# Side-chain swaps in a nanobody designed against a Phanerochaete DUF6593 protein

The starting design is a nanobody (VHH) modelled against a DUF6593 domain-containing protein from Phanerochaete, shown here as what may be a single domain. All structures and binding outcomes are computed, and none has been measured.

Target: MDLIMSHSDPLKTELSTPDGRVLYSVSTPFKLSNCTTKILKYTPNDGVPEPSGSMQEVARINWHSIHPTRIIYNGQIMEVDKFLPRAGRFTDSRTFVGPDGRTYKWELSRAWHLDVDGEQPTTVVKYHYDNIFTRKKARLEVDASALDILDLIVVTWIYMEKTLRDTIAAASAA

Starting design: EVQLVESGGGVVQPGGSLRLSCVASRITVGSRIMAWYRQTPGNQRDWLATIMTSGSTYYADSVKGRFTVSRDNAKNTVYLQMNSLRPEDTALYYCRDWLPGYWGQGTLVTVSS

Predicted starting complex, target first:
Amino acid sequence: MDLIMSHSDPLKTELSTPDGRVLYSVSTPFKLSNCTTKILKYTPNDGVPEPSGSMQEVARINWHSIHPTRIIYNGQIMEVDKFLPRAGRFTDSRTFVGPDGRTYKWELSRAWHLDVDGEQPTTVVKYHYDNIFTRKKARLEVDASALDILDLIVVTWIYMEKTLRDTIAAASAA
Amino acid sequence: EVQLVESGGGVVQPGGSLRLSCVASRITVGSRIMAWYRQTPGNQRDWLATIMTSGSTYYADSVKGRFTVSRDNAKNTVYLQMNSLRPEDTALYYCRDWLPGYWGQGTLVTVSS
Repeated sequence: MDLIMSHSDPLKTELSTPDGRVLYSVSTPFKLSNCTTKILKYTPNDGVPEPSGSMQEVARINWHSIHPTRIIYNGQIMEVDKFLPRAGRFTDSRTFVGPDGRTYKWELSRAWHLDVDGEQPTTVVKYHYDNIFTRKKARLEVDASALDILDLIVVTWIYMEKTLRDTIAAASAA
Repeated sequence: EVQLVESGGGVVQPGGSLRLSCVASRITVGSRIMAWYRQTPGNQRDWLATIMTSGSTYYADSVKGRFTVSRDNAKNTVYLQMNSLRPEDTALYYCRDWLPGYWGQGTLVTVSS
């Protein structure tokens, strides 16, 4: 499944199916410091007549310059260094253990991709930057085997991508 | 606060069957990722089975084909059906709301001849 971004900014975008149905809305109101990103998911209202369905907050990321960044998912605090630890001392790659007992790893090549550990690691998510020449929008390409953890994919990708862009911006300003 | 209460443990002979129950409060099991774990003395808790909000199920290799996770949303209850039990299945069994959730006291399963 492709999740197509309405904007290339991971902090202010919608993620839609190829047929145009919005699944996630990501917003980050401007602040001078310590911004909060809110991630809303379209949730149909079971048994409720029209208007049906609503965007409900499934996660937020509290960005902080001094204190560790925190992810709040389904109302529960996930400390980033505990839930999404760095894969090693000299890498920006991070891992998490999924609800299927497997270890997932964000790796960077041209863009972030998510690999599942095993005898042969399998890529289950690829981020694709927009392409001005083909007019293709940026997208997350998610394998069918990973659709059960789509919320975690979206939330952790936003963390990884913002962190990468901040690192690039800081290096450019130096 | 989420509260999970496991029950249905007991003593059973090898090859026997048991069904464990996990009754939840303050959450709806049908809208959560629910999992079963077990622990033997001196060891970490081992993941066994997960039921996703979609109803998809996943199993550890050690129990695949013998254990089945299911749920009853009307009773707000998750089940673990354990068949073809072996002495190495002797453990304290825990239910979990998969993200940092409450661990109950567990229910003891003893498989002995």

Numbering runs sequentially along each chain, without an antibody scheme. The binder gathers around the target's Pro99, touching it with Ile33 in CDR1, Thr50 and Met52 in CDR2, and Trp98 in CDR3. Binder Ser54 and Tyr58 hydrogen-bond to target Asp148, while framework Trp47 rests on target Asp100 and Gly101. Binder Leu99 lies against two strand residues of the target, Tyr73 and Met78.

Each candidate carries swaps in the binder, made on the running best and compared with it.

## 1. Positions 99, 100 and 101

Swapping Leu99 to Pro, Pro100 to Met and Gly101 to Leu improves predicted affinity. The binder's new Pro99 keeps the contact with target Met78 but gives up Tyr73. The backbones of binder Met100 and Asp97 now hydrogen-bond to target Gln76, while Leu101 finds no lasting partner. Moving the rigid proline may reshape CDR3 to suit this strand, though no swap is tested alone. This candidate becomes the running best.

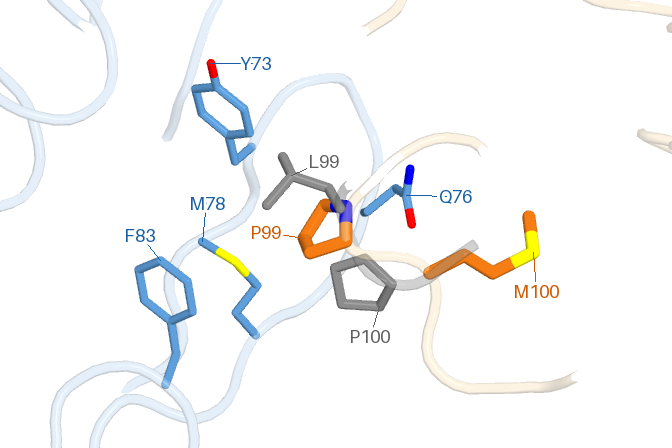
Leu99 to Pro and Pro100 to Met near target Tyr73, Gln76 and Met78, with old side chains gray, new ones orange and target residues blue. Here and below, any dashes link polar atoms that lie close in one sampled model; only those that persist from model to model count as bonds in the text.

## 2. Positions 32, 54 and 97

All told, the variant with Arg32 to Gly, Ser54 to Ile and Asp97 to Ser is predicted to bind far more weakly. It has no reliable placement on the target. Isoleucine cannot supply the hydrogen bond that Ser54 made to target Asp148, and glycine may loosen CDR1, but the causes cannot be separated. The swaps are dropped.

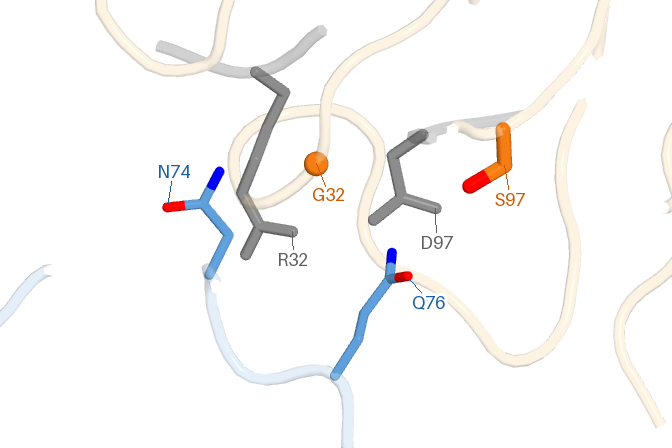
Asp97 to Ser and Arg32 to Gly, with target Asn74 and Gln76.

## 3. Positions 56, 58 and 101

Versus the running best, the candidate with Ser56 to Arg, Tyr58 to Arg and Leu101 to Ile is expected to bind better. Arg56 turns a hydrogen bond to target Asp148 into a salt bridge, a plausible source of gain. Arg58 loses tyrosine's bond to that aspartate and only grazes target Asp100, and Ile101 makes no stable contact. Binder Trp47 and Trp98 gain hydrogen bonds to the target backbone as the two bonds to target Gln76 disappear. All three swaps carry forward.

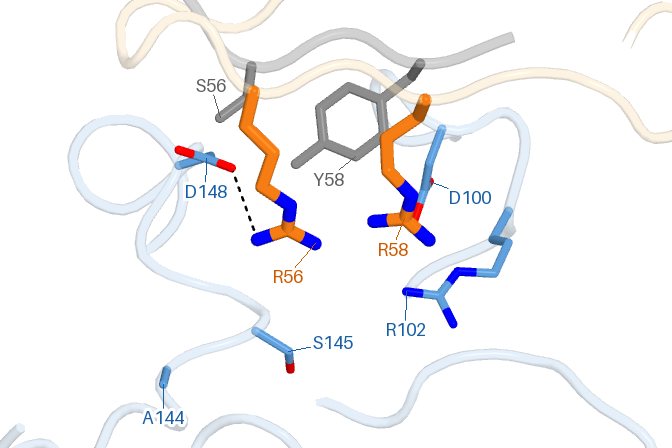
Tyr58 to Arg and Ser56 to Arg, with target Asp100, Arg102 and Asp148.

## 4. Positions 50, 98 and 99

Swapping Thr50 to Ala, Trp98 to Tyr and Pro99 to Ile greatly weakens predicted affinity. The docking becomes uncertain. Alanine lacks the hydroxyl that bonded to the backbone of target Pro99, and tyrosine is smaller than the tryptophan that spanned target Phe96, Pro99, Ile149 and Leu152. Either loss could matter, as could freeing the CDR3 backbone. None of the swaps is kept.

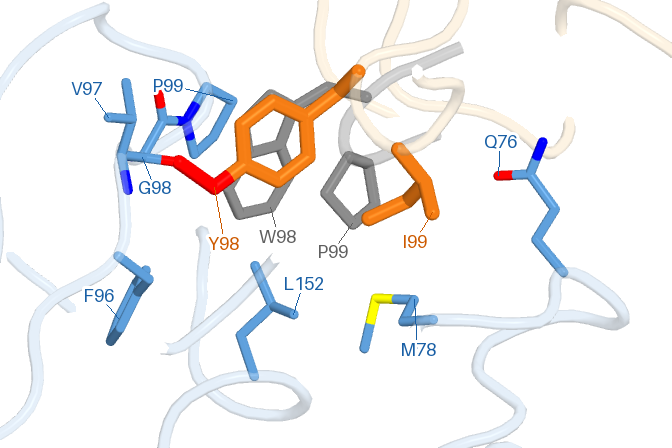
Trp98 to Tyr and Pro99 to Ile, with target Met78, Phe96, Pro99 and Leu152.

## 5. Position 58

All told, the Arg58 to Tyr variant is predicted to bind more strongly. The restored tyrosine lies against target Asp100 and hydrogen-bonds to Asp148, so a ring with a hydroxyl appears to suit this acidic spot better than another positive charge. The binder also shifts: its Ile33 leaves target Pro99 for Tyr73 and Asn74, forming a backbone hydrogen bond to the latter, and its Ser54 releases target Asp148.

This is the new running best. The earlier gain probably came from Arg56 or Ile101, despite Arg58.

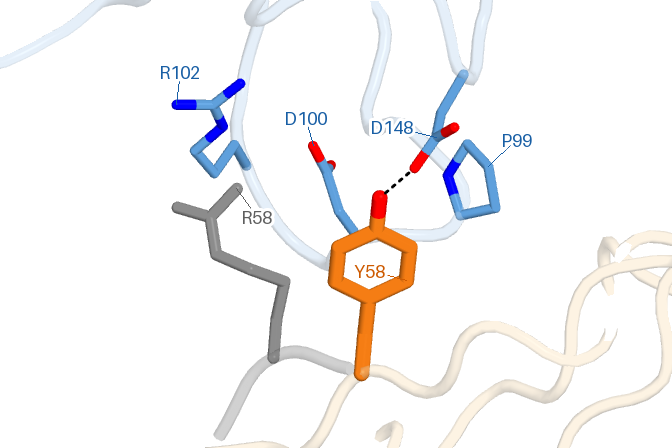
Arg58 to Tyr, with target Pro99, Asp100, Arg102 and Asp148.

## 6. Positions 58, 100 and 101

Versus the running best, combining Tyr58 to Lys, Met100 to Leu and Ile101 to Gly gives far worse predicted binding. Lys58 still touches target Asp100 but makes no bond to Asp148. Gly101 loses the packing on target Gln76, and binder Ile33 lets go of target Tyr73 and Asn74. New backbone bonds from binder Leu100 and Trp98 to target Gln76 apparently fail to compensate. The candidate is set aside.

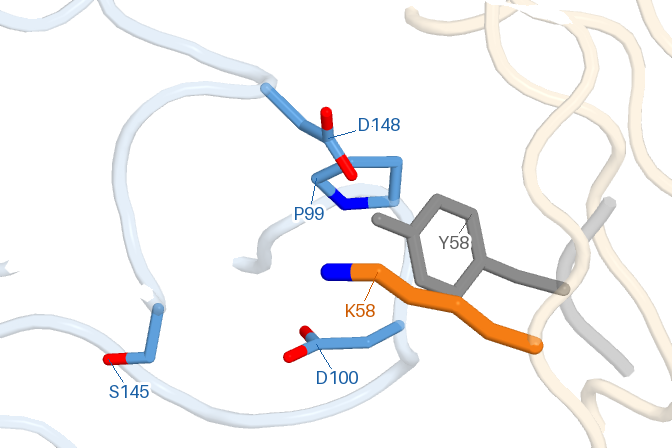
Tyr58 to Lys, with target Pro99, Asp100 and Asp148.

## 7. Positions 33, 58 and 97

Swapping Ile33 to Leu, Tyr58 to Arg and Asp97 to Glu sharply lowers predicted affinity. The binder moves, with Leu33 settling on target Pro99 instead of Tyr73 and Asn74. The longer Glu97 loses both of aspartate's hydrogen bonds to target Gln76, and Arg58 forfeits the bond to target Asp148. Contacts thus thin on both sides of the site, and the running best stands.

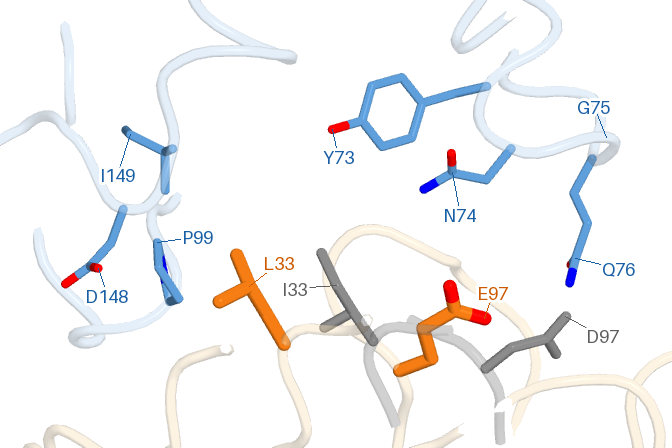
Ile33 to Leu and Asp97 to Glu, with target Tyr73, Asn74, Gln76 and Pro99.

## 8. Position 50

All told, the Thr50 to Leu variant is expected to bind much more weakly. This swap alone leaves the complex without a dependable model. Threonine both touches target Pro99 and hydrogen-bonds to its backbone, whereas leucine is bulkier and has no hydroxyl. Since the smaller alanine also appeared in a poor candidate, the lost bond is a likely shared cause. Thr50 stays.

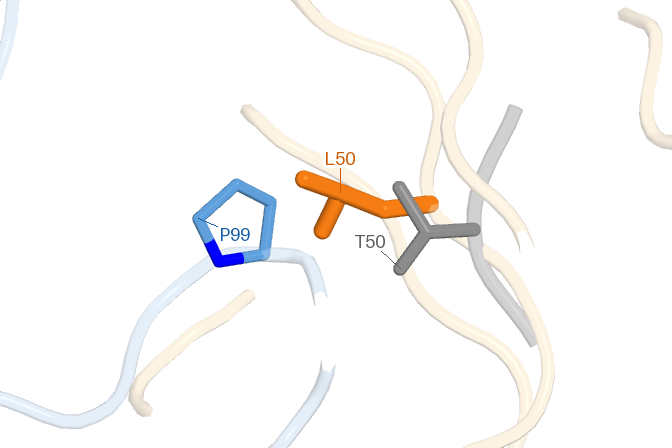
Thr50 to Leu, with target Pro99.

## 9. Positions 56, 58 and 97

Versus the running best, the candidate with Arg56 to Lys, Tyr58 to Arg and Asp97 to Ser is predicted to bind far worse. No trustworthy binding position emerges. The swaps alter both binder residues that bond to target Asp148, along with the partner of target Gln76. Lysine keeps the charge without arginine's forked hydrogen-bonding group, but its own effect is unknown. Nothing carries forward.

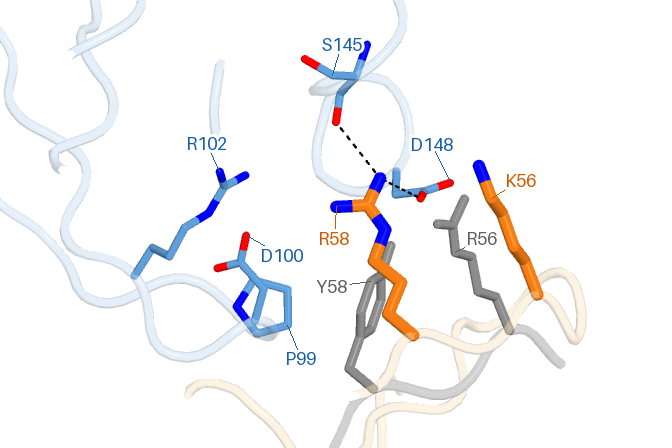
Tyr58 to Arg and Arg56 to Lys, with target Asp100, Arg102 and Asp148.

## 10. Positions 33, 58 and 99

Swapping Ile33 to Val, Tyr58 to Ile and Pro99 to Arg greatly reduces predicted affinity. The binder cannot be placed with confidence. Valine shortens the side chain facing target Tyr73, isoleucine cannot bond to target Asp148, and arginine brings charge to where proline met the nonpolar target Met78 and Phe83. Any of these may contribute, and all are discarded.

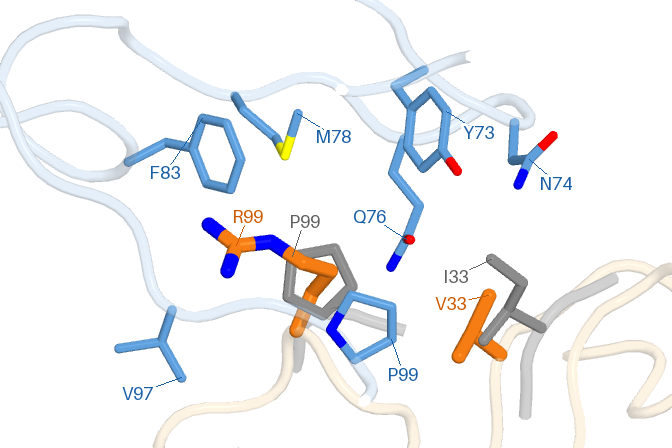
Pro99 to Arg and Ile33 to Val, with target Tyr73, Asn74, Met78 and Phe83.

## 11. Position 52

All told, the Met52 to Phe variant is predicted to bind far more weakly. Phenylalanine actually touches more of the target, adding Asp148 and Ile149 to Pro99. However, binder Ile33 retreats from target Tyr73 and Asn74 to Pro99. The rigid ring may prevent a fit that flexible methionine allows, so added local contact need not mean a better interface. Met52 is retained.

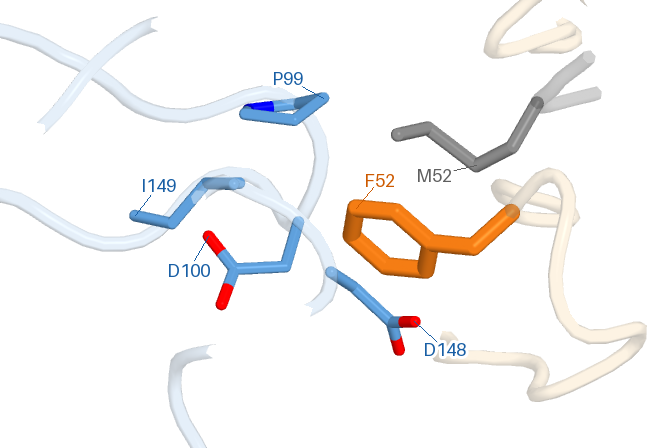
Met52 to Phe, with target Pro99, Asp148 and Ile149.

## 12. Positions 32, 97 and 101

Versus the running best, combining Arg32 to Trp, Asp97 to Ser and Ile101 to Leu gives much worse predicted binding. Trp32 extends its contact from target Asn74 to Gly75, and Leu101 trades target Gln76 for Met78. Ser97 keeps a side-chain bond to target Gln76 but loses the backbone one, while binder Ile33 slips off target Tyr73. These modest changes do not readily explain so large a drop. The swaps are not adopted.

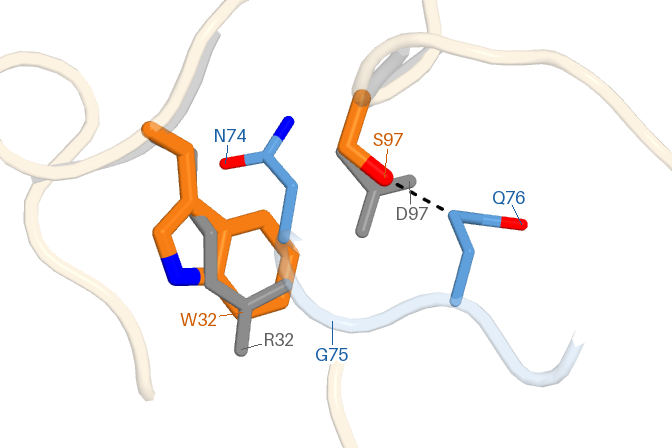
Arg32 to Trp and Asp97 to Ser, with target Asn74, Gly75 and Gln76.

## 13. Positions 52, 97 and 99

Swapping Met52 to Arg, Asp97 to Asn and Pro99 to Leu severely weakens predicted affinity. The resulting model is too uncertain to read contacts from. Arginine puts a charge where methionine met target Pro99, and the other swaps may disturb CDR3 along target Gln76, Met78 and Phe83. The running best is unchanged.

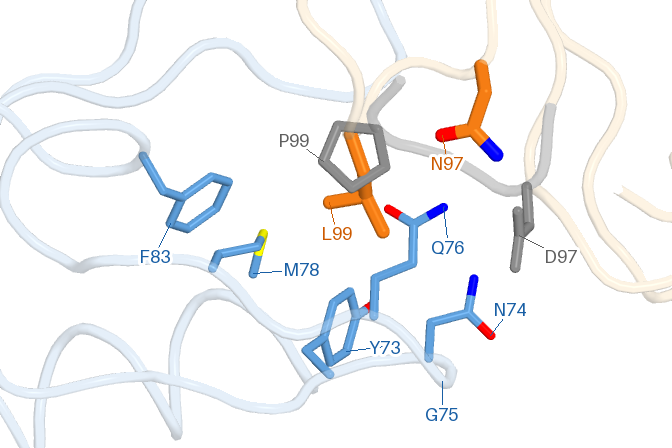
Pro99 to Leu and Asp97 to Asn, with target Gln76, Met78 and Phe83.

## 14. Position 33

All told, the Ile33 to Thr variant is expected to bind far more weakly. Threonine leaves target Tyr73 and Asn74 and only brushes Pro99. Binder Arg32 and Trp98 also lose their hold on that part of the target. Isoleucine's particular nonpolar shape seems to seat both loops there, which would also fit the poor candidates containing leucine or valine. Ile33 stays.

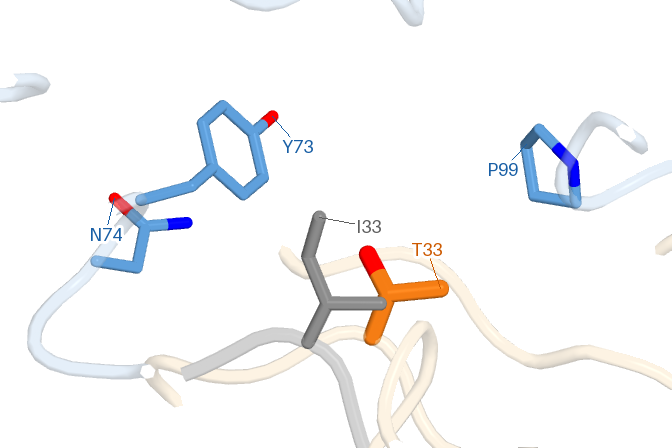
Ile33 to Thr, with target Tyr73, Asn74 and Pro99.

## 15. Positions 52, 96 and 101

Versus the running best, the candidate with Met52 to Leu, Arg96 to Leu and Ile101 to Phe is predicted to bind much worse. Leu52 adds contact with target Asp148, Phe101 moves from target Gln76 to Phe83, and Leu96 loses arginine's faint touch on Gln76. As with Phe52, binder Ile33 detaches from target Tyr73 and Asn74, which may outweigh the new packing. The candidate is dropped.

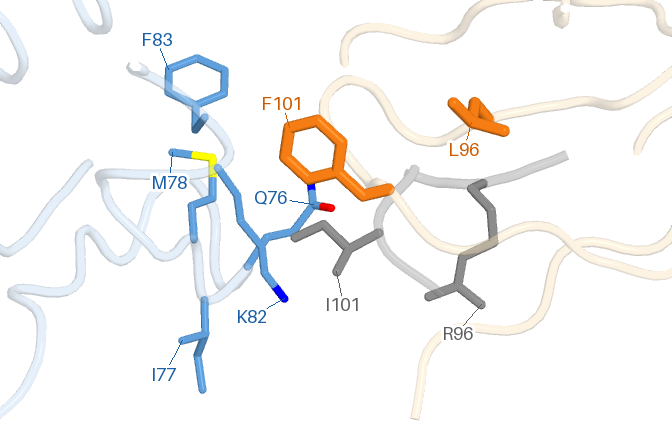
Ile101 to Phe and Arg96 to Leu, with target Gln76, Met78 and Phe83.

## 16. Positions 32, 50 and 99

Swapping Arg32 to His, Thr50 to Leu and Pro99 to Leu sharply weakens predicted affinity. No credible docking results. Leu50 had this effect alone, so little can be learned about replacing Arg32 beside target Asn74 or proline beside target Met78. These swaps are also discarded.

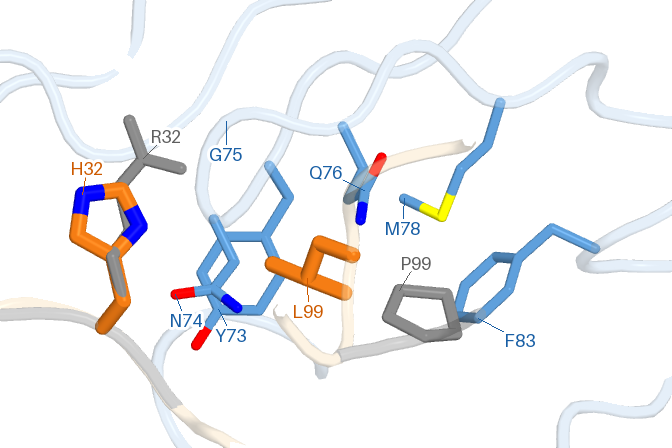
Pro99 to Leu and Arg32 to His, laid onto the earlier design's pose, with target Asn74, Gln76, Met78 and Phe83.

## The resulting design and what the target favors

Candidate 5 is the overall best, with a confidently modelled interface and far better predicted binding than the start. Its net swaps are Ser56 to Arg, Leu99 to Pro, Pro100 to Met and Gly101 to Ile.

Final design: EVQLVESGGGVVQPGGSLRLSCVASRITVGSRIMAWYRQTPGNQRDWLATIMTSGRTYYADSVKGRFTVSRDNAKNTVYLQMNSLRPEDTALYYCRDWPMIYWGQGTLVTVSS

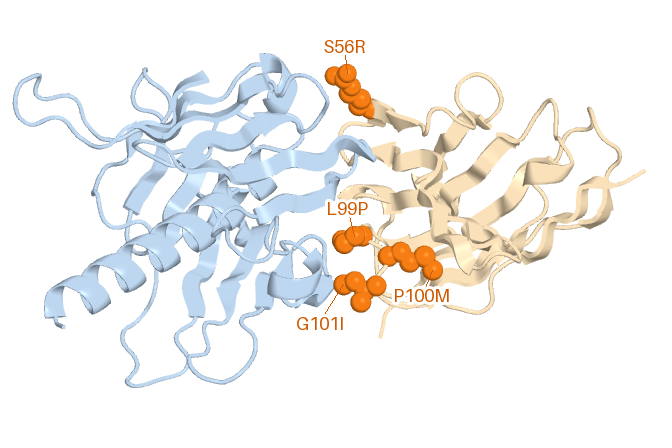
The whole final complex, with the target pale blue, the binder pale orange and side chains that differ from the start as orange spheres.

The predictions favor a binder that encloses target Pro99 and holds the surface on either side. At the center, this means a small hydroxyl-bearing Thr50, a flexible Met52 and a broad aromatic Trp98, with Trp47 against the adjoining target loop. On the acidic side, target Asp148 pairs with binder Arg56 and Tyr58. On the other, binder Ile33 fits against target Tyr73 and Asn74, Asp97 bonds to target Gln76, and the compact binder Pro99 meets target Met78 and Phe83.

Single swaps give the firmest support to Ile33, Thr50, Met52 and Tyr58, and the other preferences rest on combined swaps or modelled contacts. The predictions argue against a smaller polar residue at binder position 33, a nonpolar replacement at 50, a rigid ring at 52 and a positive charge in place of Tyr58. They also disfavor extra packing that costs Ile33 its place against target Tyr73 and Asn74.